# A nanobody against a LysR-family helix-turn-helix protein

The target was a regulatory helix-turn-helix protein of the LysR family, from Pseudomonadota. The site lay mainly across the end of one helix, the loop after it and the C-terminal helix.

Target sequence: MGLDDALIFTRVVEQHSFTSAAVTLGMQKSTVSRRIAQLEERLGVRLLNRTTRKLRLTEVGQAYYERCRQIM

Starting nanobody: DVQLVESGGGLVQAGGSLRLSCAASGFTVSDYNTYWGRQAPGKGREWVSFIFPEMDLTAYASSVKGRFTISRDNAKNTLYLQMNNLKPEDTALYYCAKNDYRGGRSYSSWGQGTQVTVSS

Modelled complex:
Amino acid sequence: MGLDDALIFTRVVEQHSFTSAAVTLGMQKSTVSRRIAQLEERLGVRLLNRTTRKLRLTEVGQAYYERCRQIM
Amino acid sequence: DVQLVESGGGLVQAGGSLRLSCAASGFTVSDYNTYWGRQAPGKGREWVSFIFPEMDLTAYASSVKGRFTISRDNAKNTLYLQMNNLKPEDTALYYCAKNDYRGGRSYSSWGQGTQVTVSS
């Protein structure tokens, strides 16, 4: 459960795109976005900056991504 | 009853160090995402550091990274913030908080805070 969310997040970060990650994962873009929003809600922090035209990690998001890479 | 009590604040010269403590009751610190935040005069609250039980993850705001260290003592049910190389811009009310996730939503509980004042 948490590991699946970590994979989805990692793909979005690496591909710099919700759309590209969705294609790679075989998921709808809306599902990818919702799963990441649910992860952020569970953690109580934002991992991605939703307000920029370019997808960017928050400082916590960078730390979370680095840790996910170590585990995978 | 959830309670968070911060201590260890004070007046310190730039370059100095302080260790803040957050004594928790009503919950087990190691079961929850917990963090330190701060609020400088005339400014909004900003997060300083998180510690997550999931993945044993710690994270720091860029303004404090390398200078501050978050930790916890599970036996004492206490969260700590070690602050080194303090700067005048670190002057703020420091508070600890817990994130509580239930019913698909997150809620924060926090203490009253402890004042840190850094003079040049």

Numbering is sequential along each chain and follows no antibody scheme. On the target, Leu43, Val45, Val60, Ala63 and Tyr64 formed a hydrophobic patch bordered by Glu41, Arg42, Glu59 and Arg67. All structures were modelled, so every binding effect is a prediction, not a measurement.

## CDR2 and CDR3 across the site

In the first trial, with Phe52→Trp + Leu57→Trp + Ser106→Gly, predicted recognition of the target was poorer than at the start. In CDR2, Phe52 had rested on target Leu43 and Val45, and Leu57 on target Ala63, Tyr64 and Arg67. In CDR3, Ser106 had hydrogen-bonded with target Glu41. The variant could not be placed reliably, leaving the cause open, and the start remained the working design.

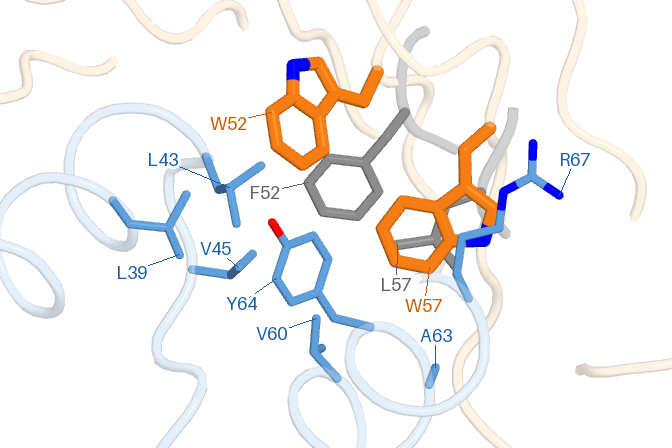
Leu57→Trp + Phe52→Trp near target Leu43, Val45 and Tyr64, with old side chains gray, new ones orange and target residues blue. In every panel, a dashed line is a polar contact in that particular model; some don't hold up in repeat predictions, and the text doesn't count them.

Modelled binding deteriorated after Met55→Phe + Arg105→His + Ser106→Leu. The flexible Met55 of CDR2 had lain along target Tyr64, Arg67, Cys68 and Ile71, while Arg105 of CDR3 only grazed target Glu41. A rigid ring at 55 or the loss of the hydroxyl at 106 may have hurt, but no dependable complex emerged.

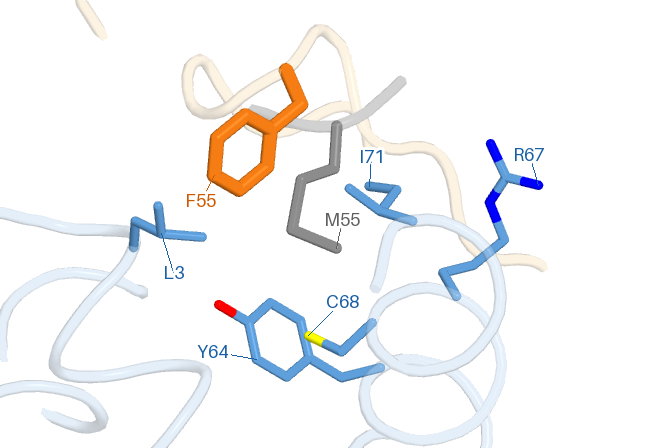
Met55→Phe beside target Tyr64, Arg67, Cys68 and Ile71.

With Gly104→Met alone, the binder was expected to underperform the working design. This CDR3 glycine had hardly reached target Glu41, and the variant's placement was uncertain. The loop may need glycine's small size or backbone freedom here.

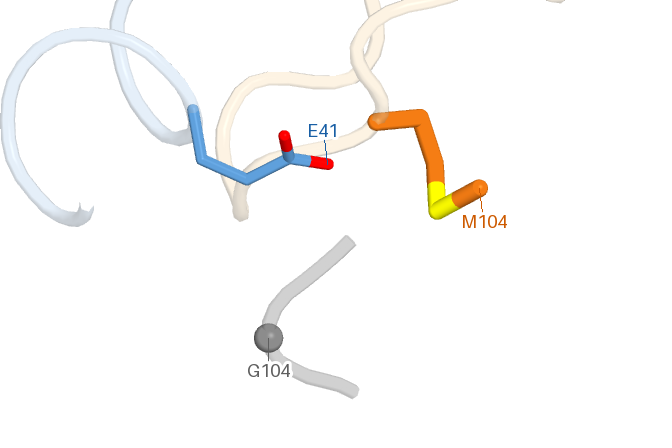
Gly104→Met near target Glu41, with the variant laid onto the earlier design's pose.

In the Asn99→Ile variant, predicted recognition improved. This CDR3 position gave up a hydrogen bond to the backbone of target Leu43 and instead sat against target Gly44. Glycine leaves its backbone exposed, and a nonpolar side chain plausibly covered it well. This became the working design.

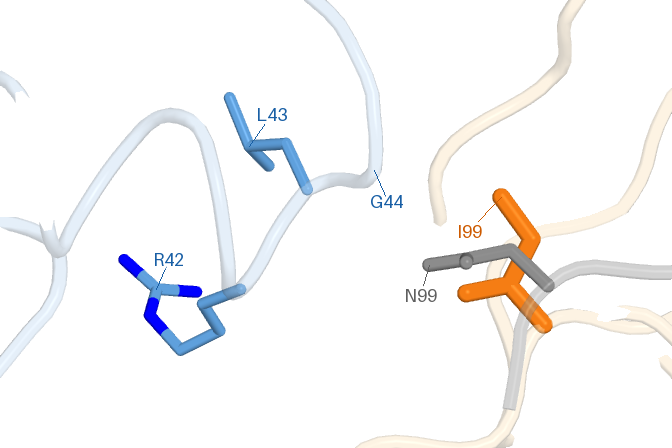
Asn99→Ile beside target Arg42, Leu43 and Gly44.

Computed binding fell after Met55→Leu + Asp56→Asn + Tyr101→Arg. In CDR2, Met55 had lain on the target's C-terminal helix and Asp56 had skimmed its Arg67, while Tyr101 of CDR3 had leaned on target Glu41 and Arg42. No clear binding mode remained. Making the binder more positive near target arginines could have been unfavorable.

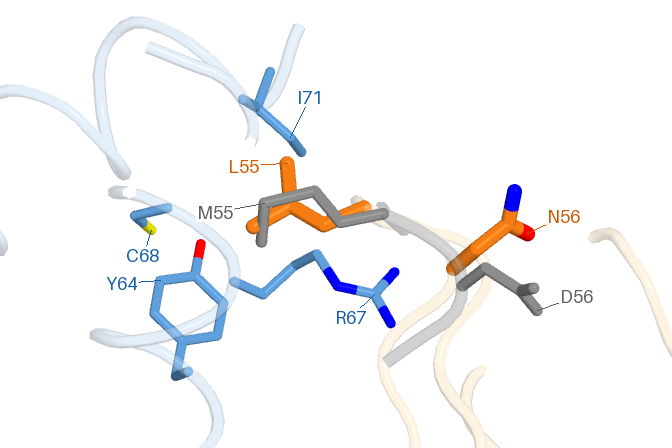
Met55→Leu + Asp56→Asn near target Tyr64, Arg67 and Ile71.

Carrying Ser106→Asp, the binder was predicted to fall far below the working design. The serine's hydrogen bonding with target Glu41 had involved the backbone of both residues. The new geometry was unresolved, but a carboxylate so near that glutamate would probably be repelled.

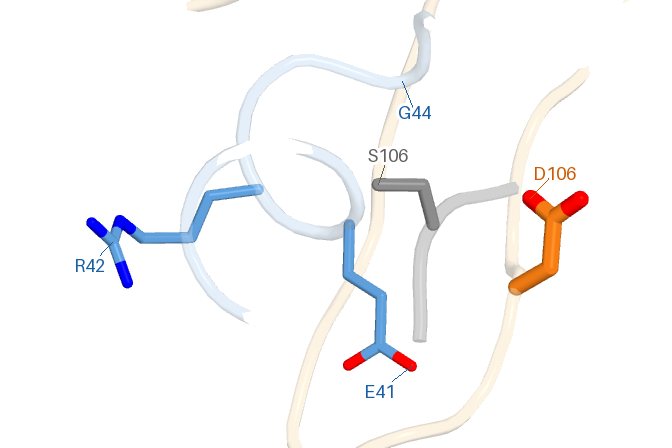
Ser106→Asp beside target Glu41, Arg42 and Gly44.

In the Met55→Ile + Tyr101→Arg + Ser106→Tyr variant, modelled recognition was far poorer. These replacements changed the residue lying on the target's C-terminal helix together with those holding its Glu41 and Arg42. Branching, charge and bulk were all suspects, with no trustworthy structure to separate them.

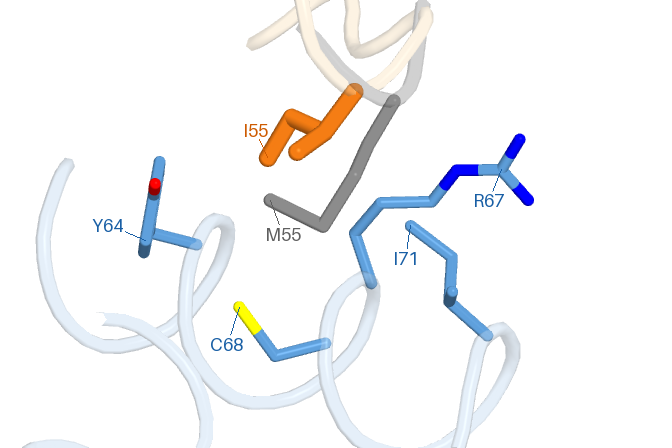
Met55→Ile near target Tyr64, Arg67, Cys68 and Ile71.

Predicted binding improved greatly after Met55→Leu + Leu57→Trp + Arg102→Glu, and all three were carried forward. Trp57 kept the leucine's contacts with target Ala63, Tyr64 and Arg67 and extended to Leu43 and Val60. Leu55 retained a backbone hydrogen bond to target Arg67, though its packing narrowed to Ile71. Binder Glu54 gained a hydrogen bond to the backbone of target Gly2, while position 102 in CDR3 made no lasting contact before or after. Fuller coverage of the hydrophobic patch by the indole was an attractive explanation, but no replacement was isolated, and both CDR2 changes had appeared in losing combinations.

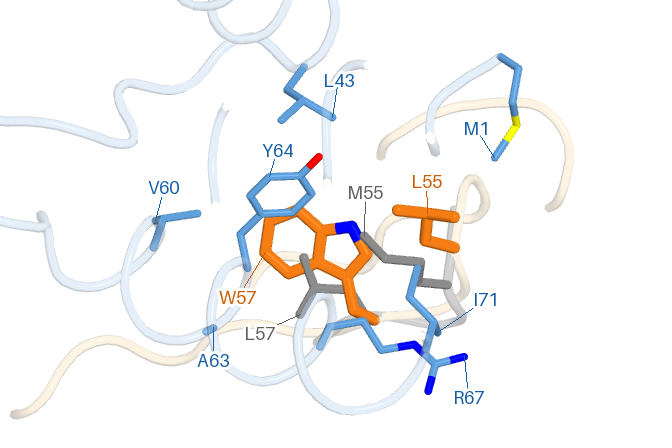
Met55→Leu + Leu57→Trp with target Leu43, Val60, Ala63, Tyr64, Arg67 and Ile71.

## CDR1 and the end of CDR2

With Asn33→Asp, the binder was expected to underperform the working design by a wide margin. This CDR1 asparagine had hydrogen-bonded to the backbone of target Leu43, and the variant found no convincing orientation. The amide probably donated to a carbonyl, which a charged aspartate cannot do.

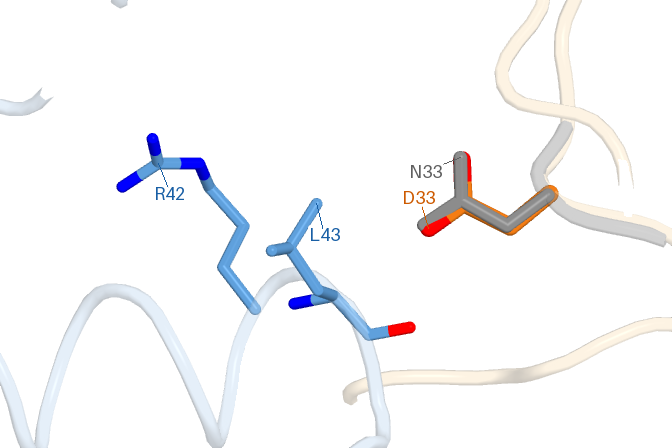
Asn33→Asp near target Arg42 and Leu43, with the variant laid onto the earlier design's pose.

In the Ala59→Tyr variant, computed recognition was much poorer. The CDR2 alanine had touched target Val60, and tyrosine reached Ala63 too. However, framework Trp47 moved from target Glu59 and Val60 to Val45, and binder Asn33 lost its bond to the backbone of target Leu43. The ring seemed to make room for itself at the expense of established contacts.

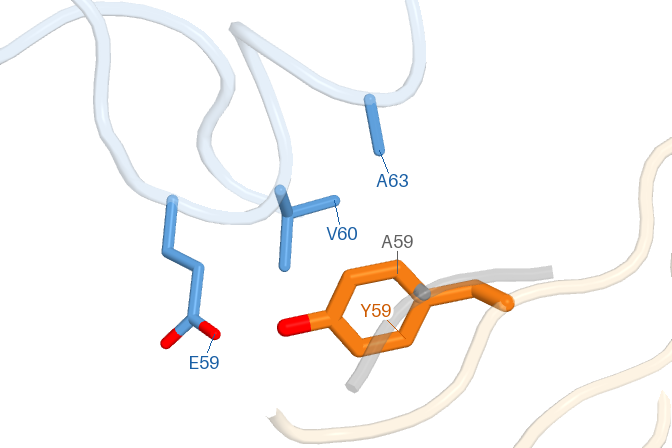
Ala59→Tyr beside target Glu59, Val60 and Ala63.

Modelled binding improved after Thr34→Met, which joined the working design. Neither side chain at this CDR1 position engaged the target consistently, so the contacts did not explain the gain.

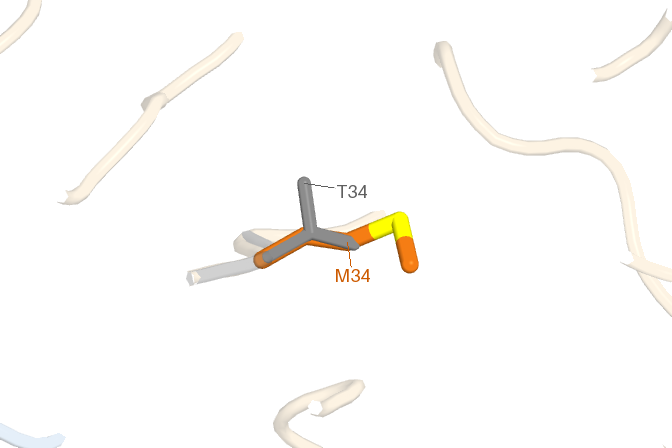
Thr34→Met, with no target residue close enough to be drawn.

## The hydrophobic patch and its charged rim

With Leu55→Phe + Trp57→Glu + Ile99→Trp, the binder was predicted to trail the working design badly. The old residues had covered target Ile71, the hydrophobic patch and target Gly44, respectively. Burying a charge at 57 or crowding at 55 and 99 could have been costly, though the complex was too uncertain to tell.

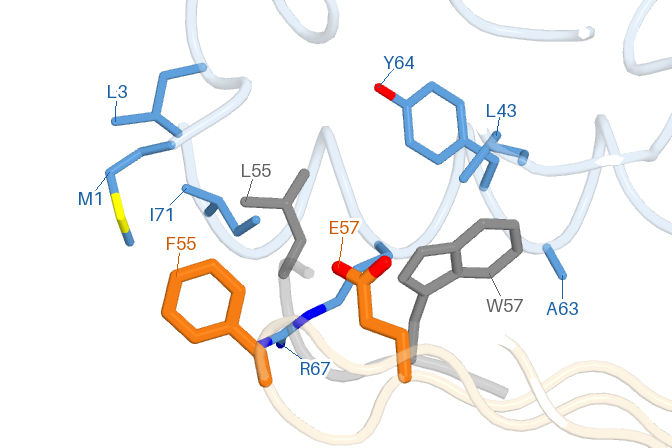
Trp57→Glu + Leu55→Phe near target Leu43, Tyr64, Arg67 and Ile71, with the variant laid onto the earlier design's pose.

In the Phe52→Tyr + Tyr101→Asn + Ser106→Gly variant, predicted recognition was far poorer. Binder Phe52 by then lay against target Leu43, Val45 and Val60, where an added hydroxyl might lack a partner. The other replacements removed the ring and hydroxyl that had met target Glu41. No reliable arrangement showed which mattered.

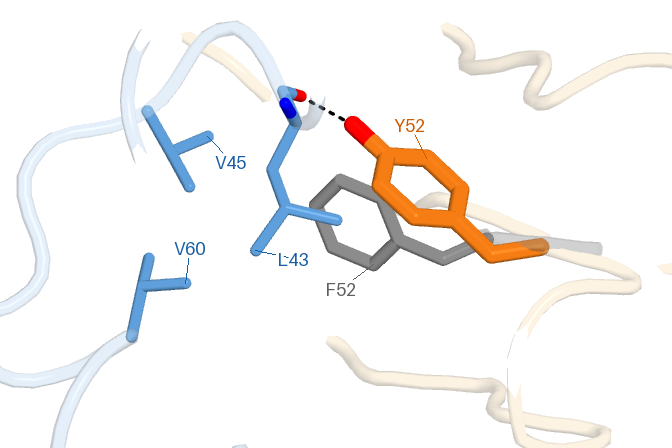
Phe52→Tyr beside target Leu43, Val45 and Val60.

Computed binding deteriorated sharply after Leu55→Ile + Tyr101→Arg + Arg105→Tyr. This trial reshaped the side chain touching target Ile71, removed the ring from target Glu41 and Arg42, and altered a marginal neighbor of that glutamate. The new contacts could not be established, so the cause stayed unclear.

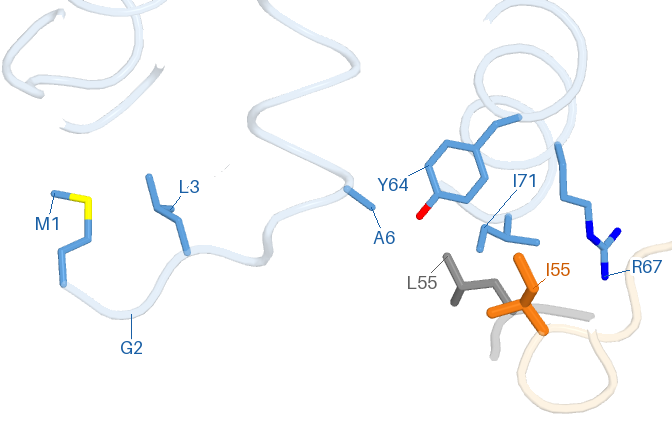
Leu55→Ile near target Leu3, Tyr64, Arg67 and Ile71.

Carrying Asp56→Asn + Trp57→Leu + Tyr101→Arg, the binder was expected to do far worse than the working design. Asp56 had by then formed a backbone hydrogen bond to target Arg67, which Asn56 merely brushed. Leu57 kept target Ala63, Tyr64 and Arg67 but fell short of Leu43 and Val60. Arg101 preserved the tyrosine's packing and hydrogen-bonded to the backbone of target Glu41, and binder Glu54 and Leu55 picked up target Tyr64. These gains apparently did not compensate, which fitted an important role for Trp57 without proving it.

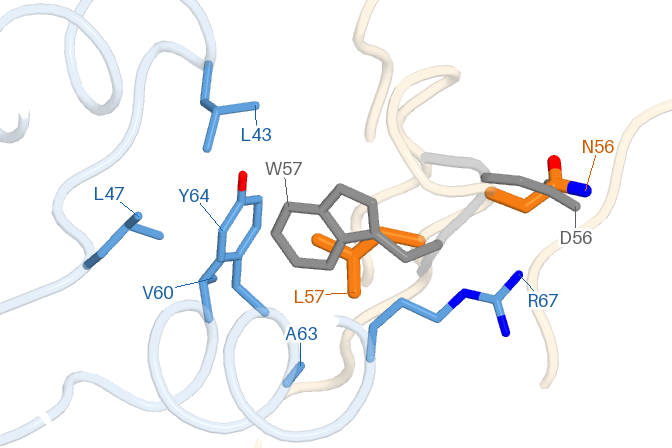
Trp57→Leu + Asp56→Asn with target Leu43, Val60, Ala63, Tyr64 and Arg67.

In the Ile99→Tyr + Tyr101→Arg + Ser106→Thr variant, modelled recognition was much poorer. Where Ile99 had sat against target Gly44, Tyr99 made only glancing contact. Arg101 hydrogen-bonded to the backbone of target Glu41 but left Arg42, and Thr106 traded hydrogen bonding with that glutamate for contact with target Gly44. Binder Phe52 and Ala59 lost target Val60, and binder Trp57 lost target Leu43. Binder Leu55 gained target Tyr64, and binder Lys65 formed a salt bridge with target Glu66, suggesting that the whole nanobody had shifted.

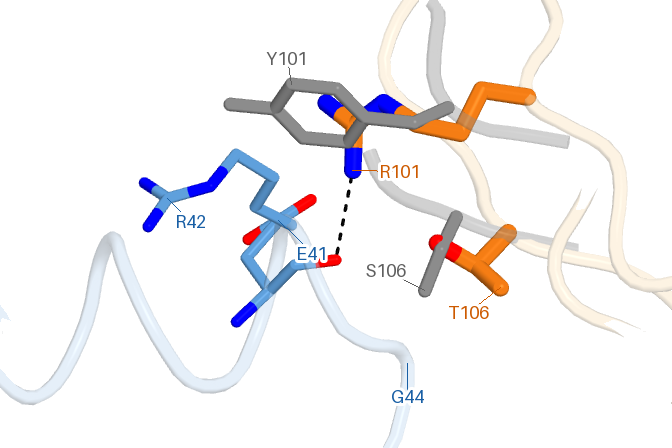
Ser106→Thr + Tyr101→Arg beside target Glu41, Arg42 and Gly44.

## The interface as a whole

The best design carried Thr34→Met + Met55→Leu + Leu57→Trp + Asn99→Ile + Arg102→Glu and was predicted to bind far better than the start, with a confidently modelled interface.

Final sequence: DVQLVESGGGLVQAGGSLRLSCAASGFTVSDYNMYWGRQAPGKGREWVSFIFPELDWTAYASSVKGRFTISRDNAKNTLYLQMNNLKPEDTALYYCAKIDYEGGRSYSSWGQGTQVTVSS

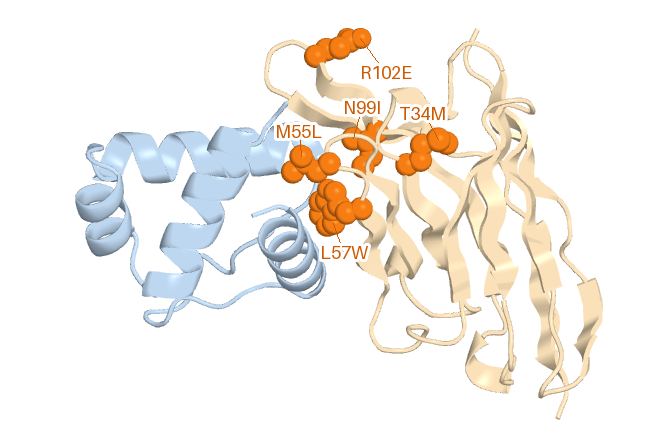
The final complex, with the target pale blue, the binder pale orange and side chains that differ from the start as orange spheres.

The predictions favor an aromatic surface over the target's hydrophobic patch, built from binder Trp47, Phe50, Phe52 and Trp57, with a small residue at 59. They also favor aliphatic side chains beside it: Ile99 against target Gly44 and, less certainly, Leu55 against target Ile71. Binder Met34 helped without steady contact, whereas Glu102 was never tested alone.

At the rim, the favored binder keeps Asn33 bonded to the backbone of target Arg42 and Leu43, Glu54 paired with target Arg42, and Ser62 bonded to target Glu59. It also keeps Tyr101 and a small, neutral Ser106 against target Glu41.

The single replacements argue against aspartate at binder positions 33 and 106, and against bulk at 59 and 104. Larger rings at 52, aromatics at 55 or 99, and arginine at 101 also look best avoided, although they were predicted to weaken binding only as parts of combinations.